# Designing a minibinder for a TLDc domain-containing protein from Rhizophagus irregularis

Target sequence: MNNPYEFKLILRGSRYGFSPRKFHKICDYQPHTISIIKVKDSDEIFGGYNPIIWKSDHGSFGTTKDSFIFSFKNKENVEENILSRAKYEEYAICNDSNFGSAFGCYEFVLCGGDNMGAETVCYGSVGEFSKSSVEEYEVFQIMNN

Starting binder: MSWLDRQVDELGDIVSDLASDDDRPDEERQHQVAALGWVIRELQRRIDAVADPDERRRLTRRLSAIAALLARQ

Structure prediction before any mutation:
């Protein structure tokens, strides 16, 4: 499928570091971002779409009905979702200076967390990954040309 | 039903909700269309790796219907 929008890579963890501070320096107040984790030695990815801005807060939440999280894995787990929208729109986006891209009530943290997806309240579980399994962390911004 | 079928189902629900939402600003709609387009392309890549050709064609047909609806947005 072709569309006129461009995906601009604005952060690559292997180049700029895997730190929340770097994420917020680049991504704060940037809307329409896709955050992606690539898992070591596999085609597995985890990610999320944030249609609104990121902020450096101390645990605030962004409200949206349009965010979603996803995973694309090699193995099926019947209890896991592969794509999930927020069940509670008021907690769709997690803004905390100690974490990079984060969704829900600290339940899906792509940067700065140790374990992901252990407790799923706002989103359905898309699975888990550990900090040590991360090969790459990328953030793209969707740009209208 | 495969996990790919569940992914296609969820995606279809999201695209259907977008199509029926008349109150969404055009710019916000177009960004959502682009984000879902990315998901569709990644899901198609996963479907392309399905070994059973009948399942691959069936899943591709289902995903193509969703992509067509999204393209009208």

Nothing was measured in a lab: the structures are computed, and each outcome was judged by a prediction model's score for the interface.

1. R46->K/A67->F gave a large predicted loss. In the binder's second helix, R46 had hydrogen-bonded to the backbone of target D43 and F72 and lain against both, whereas lysine kept only a contact with F72. Position 67, in the third helix, had no stable contact either way. Losing arginine's branched hydrogen-bonding tip is a likely cause, though the changes were not tested separately.

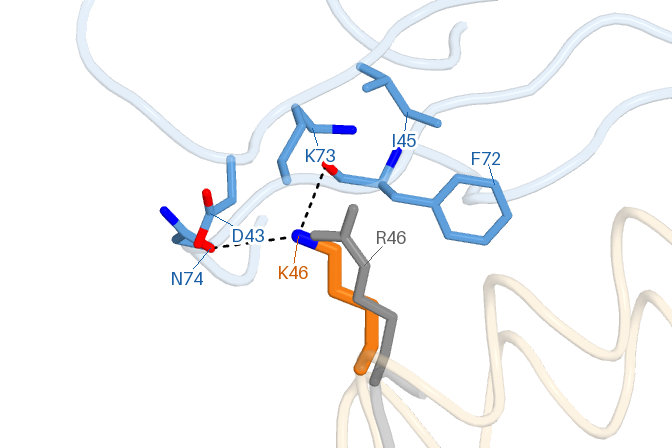
R46->K near target D43, F72 and K73, with the old side chain gray, the new one orange and target residues blue. Dashes in these pictures mark polar contacts in a single prediction; some don't hold up in repeat predictions, and the text doesn't count them.

2. V8->L/R24->I ranked lower than the start. Position 8, in the first helix, had no lasting contact before or after. In the loop, R24 had formed a salt bridge with target D66 while sitting near the like-charged K65, and isoleucine only grazed D66. Either change could have been responsible.

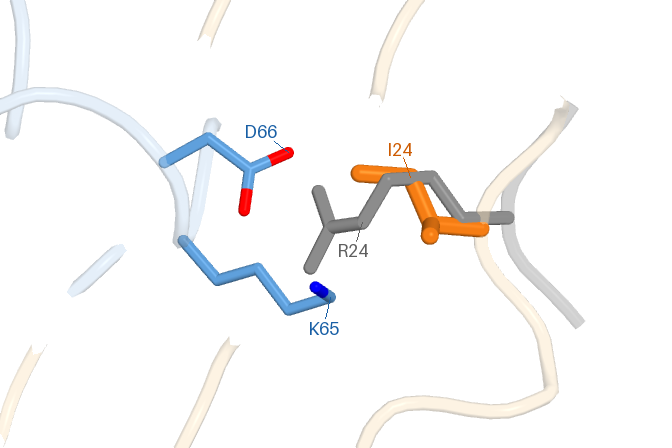
R24->I beside target K65 and D66.

3. With A35->E, the modelled interface deteriorated sharply, and the binder could no longer be placed reliably. This second-helix alanine had nestled against target Y49 and F68. A longer, charged side chain probably found neither room nor a polar partner there.

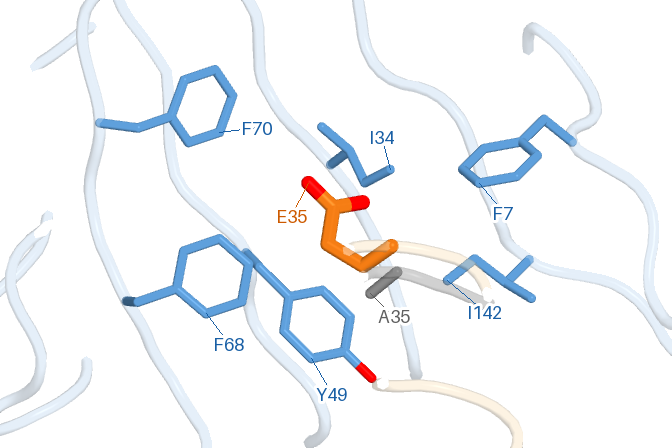
A35->E among target I34, Y49, F68 and F70.

4. E27->D was a predicted gain and became the current lead. The glutamate, early in the second helix, had no persistent contact, while the shorter aspartate brushed target Y5. Binder W38 also picked up target F72. Shortening may have brought the acid closer to the tyrosine's hydroxyl, but so light a contact explains little.

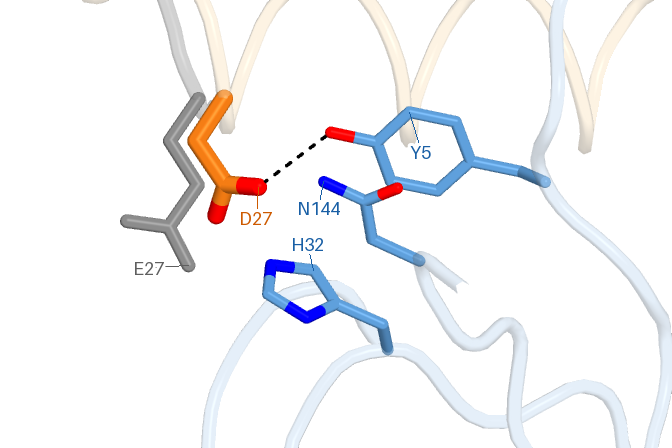
E27->D near target Y5, H32 and N144.

5. R24->I ranked about level with the current lead and was not kept. The loop again gave up both its salt bridge to target D66 and its unfavorable closeness to K65, which may have cancelled out. Along the first helix, E10 replaced Q7 as a partner of target N81 and I82.

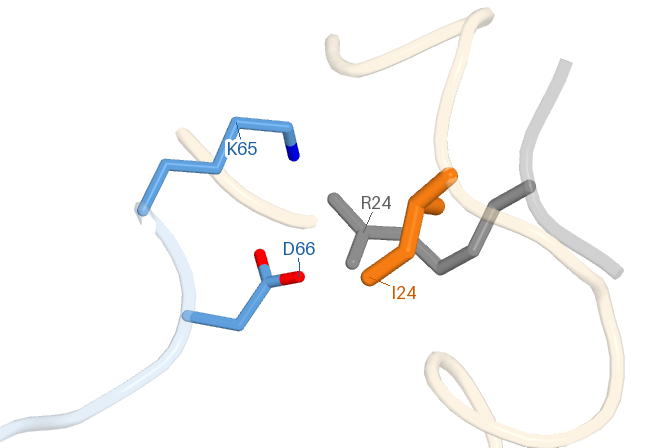
R24->I with target K65 and D66.

6. Q32->Y left the score essentially unchanged, so the current lead stood. In the second helix, glutamine had hydrogen-bonded to the backbone of target D66. Tyrosine instead leaned on Y49, D66 and F68, while the first helix lost polar contacts, including E10's salt bridge to target R85. The added ring contacts may simply have offset those losses.

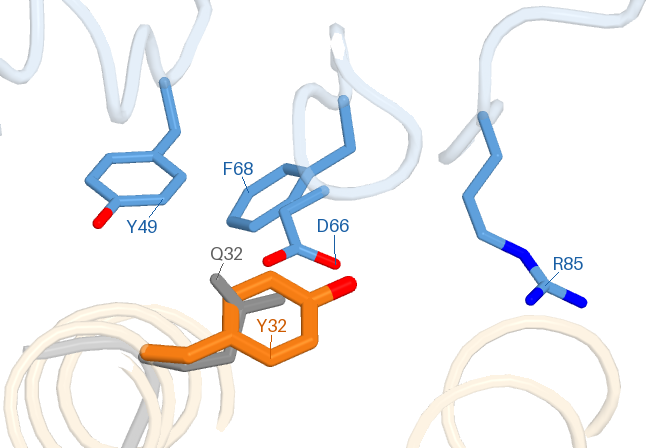
Q32->Y among target Y49, D66, F68 and R85.

7. A34->L was far inferior by the score. The second-helix alanine had rested on target F7 and I142. Leucine kept both and reached Y5, but binder W38 lost target F72. The extra bulk may have propped the helix away from a surface that alanine fitted closely.

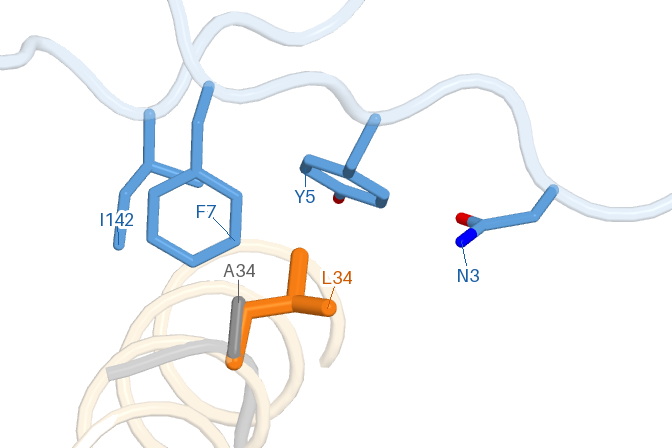
A34->L beside target Y5, F7 and I142.

8. The modelled interface improved with Q7->Y/E10->Q, and this first-helix pair joined the current lead. Q7 had touched target N81 and I82 and hydrogen-bonded to the backbone of I82 and L83. Tyrosine bonded to the S71 backbone and spread across F72, N81, I82 and L83. Q10 gave up glutamate's salt bridge with target R85 but took over the bond to L83's backbone. The pair plausibly covered more nonpolar surface while keeping backbone partners satisfied, though neither change can be credited alone.

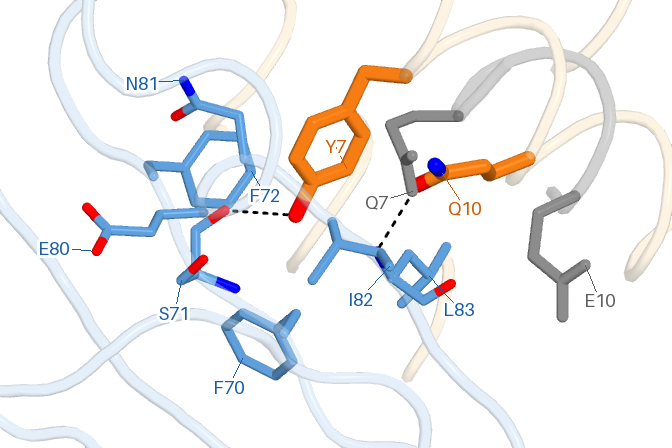
Q7->Y/E10->Q near target S71, F72, N81, I82 and L83.

9. E42->F ranked far lower. Both side chains lay against target I45 and F72 from the second helix, so the contacts do not explain the drop. A rigid ring may fit less well than glutamate's flexible stem, even among hydrophobic neighbors.

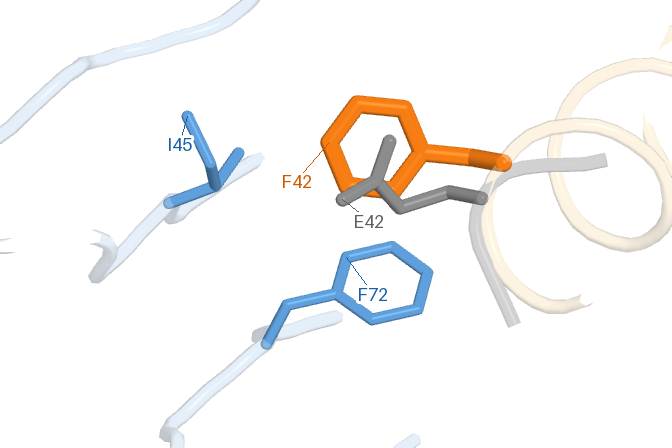
E42->F next to target I45 and F72.

10. W3->Q brought a predicted loss. Near the start of the first helix, tryptophan had rested against target K75 and N81, while glutamine only skimmed K73 through E76. The broad ring probably supplied a covering surface that a slim, polar side chain could not.

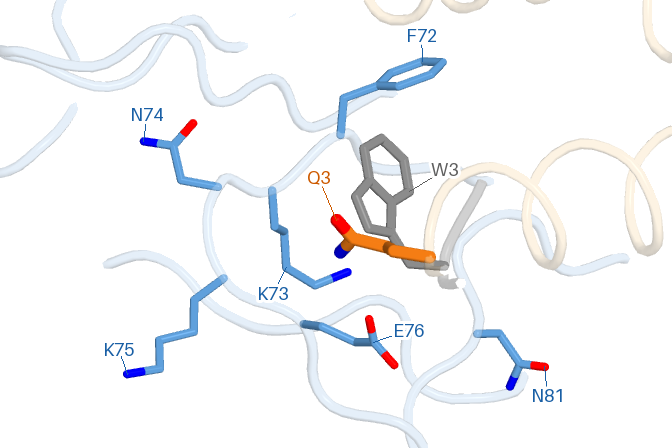
W3->Q near target K73, N74, K75, E76 and N81.

11. Under H31->I/R46->M, both in the second helix, the modelled interface deteriorated badly. Isoleucine kept histidine's contacts with target Y5 and H32 but lost I142. Methionine touched target F72 and K73, without arginine's hydrogen bond to the D43 backbone. The blame cannot be divided, but losing D43 echoed variant 1.

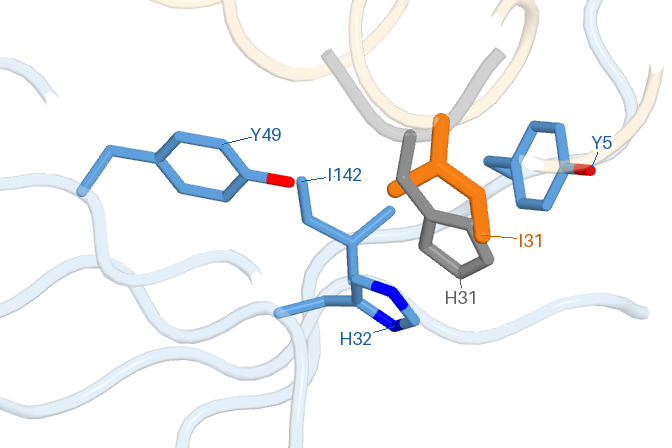
H31->I among target Y5, H32, Y49 and I142.

12. E42->D produced a large predicted loss. The shorter acid scarcely reached target I45 and F72, and binder Y7 lost its bond to the target's S71 backbone. Charge was preserved, so length seems to matter. Taken with the phenylalanine result, this suggests that the position needs both reach and a slender shape.

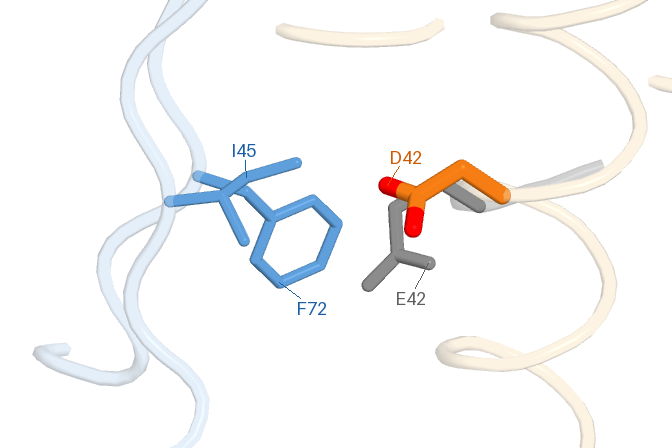
E42->D beside target I45 and F72.

13. V39->A/R46->I was much inferior by the score. In the middle of the second helix, valine had sat against target F68, F70 and F72, whereas alanine made only faint contact with F72 and L83. I46 touched F72 and K73 but lost target D43, and binder Y7 came away from target S71, F72 and L83. A hollow in the hydrophobic core and the missing hydrogen bond could both have contributed.

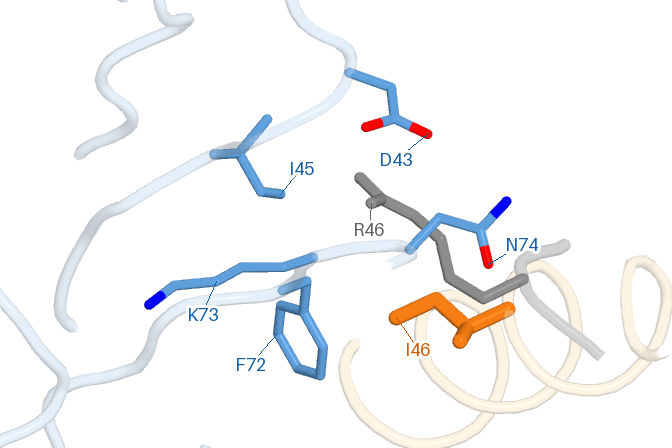
R46->I near target D43, F72 and K73.

14. R24->I ranked higher and was carried into the current lead. The loop's salt bridge to target D66 again gave way to a glancing touch. Elsewhere, binder E28 gained a hydrogen bond to target H32 and binder R6 met target V78, while binder D17 lost its salt bridge with target R85. The same change had been neutral before Y7 and Q10 arrived, so the benefit appears indirect and dependent on the rest of the binder.

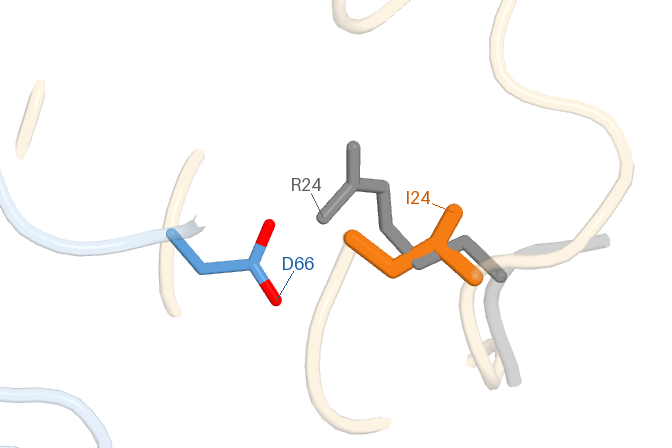
R24->I next to target D66.

15. A35->W/E42->T, both in the second helix, led to a steep predicted loss. Tryptophan reached target I34 and F70 and kept Y49, but lost alanine's contact with F68. Threonine held target F72 but not I45. Crowding at 35 and insufficient reach at 42 would both fit the earlier variants, although this one cannot separate them.

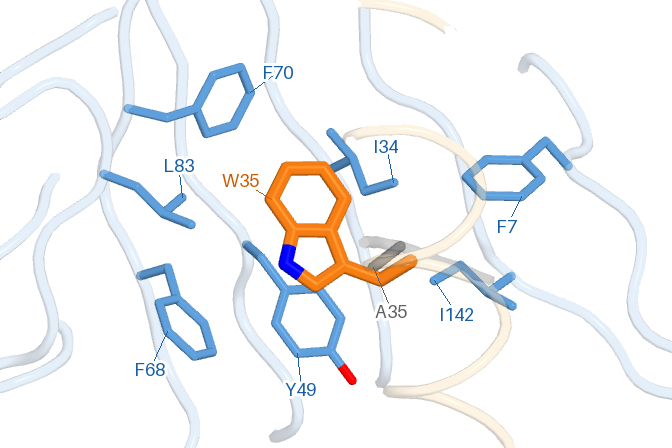
A35->W among target I34, Y49, F68 and F70.

16. With D27->V/L36->I, the design ranked lower. In the current lead, D27 hydrogen-bonded to target Y5, which valine cannot do with its side chain, and binder H31 also lost a bond to the target's I142 backbone. Further along the second helix, I36 touched target F68 just as leucine had. The lost hydrogen bonds are the more visible explanation, but an effect of isoleucine cannot be excluded.

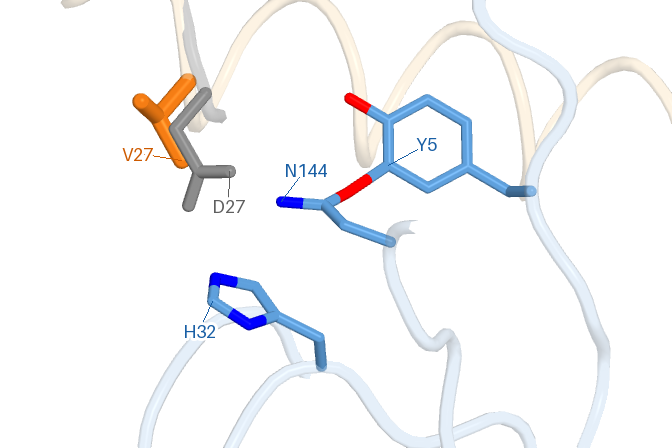
D27->V near target Y5, H32 and N144.

The best design was variant 14, carrying Q7->Y/E10->Q/R24->I/E27->D. It ranked far higher than the start, and its interface was predicted with confidence.

Final binder: MSWLDRYVDQLGDIVSDLASDDDIPDDERQHQVAALGWVIRELQRRIDAVADPDERRRLTRRLSAIAALLARQ

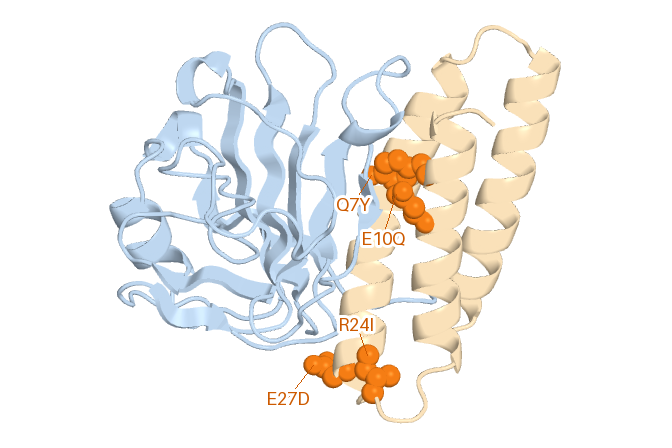
The whole final complex, with the target pale blue, the binder pale orange and side chains that differ from the start shown as orange spheres.

The predictions favor a second helix fitted closely to the target's hydrophobic strands. Small alanines at binder positions 34 and 35 suit target F7 and I142, and Y49 and F68, respectively. V39 meets target F68, F70 and F72, while W38, which was never varied, spans target F7, I34, I36, I45 and F70. Position 42 did best with glutamate's long, slim side chain, and position 46 with an arginine bonding to the target's D43 backbone, though every replacement of R46 came with another change.

Around that core, the predictions favor tryptophan at binder position 3, and Y7 with Q10 to cover target F72 and N81 through L83 while bonding to the backbone. Aspartate at 27 suits target Y5, with H31 lying alongside. Positions 24 and 32 were more tolerant, and the final design did without the salt bridges from 10, 17 and 24. The changes to avoid are bulk at 34, charge and probably bulk at 35, a shorter side chain or a phenyl ring at 42, and probably anything that shrinks V39 or breaks R46's hold on target D43.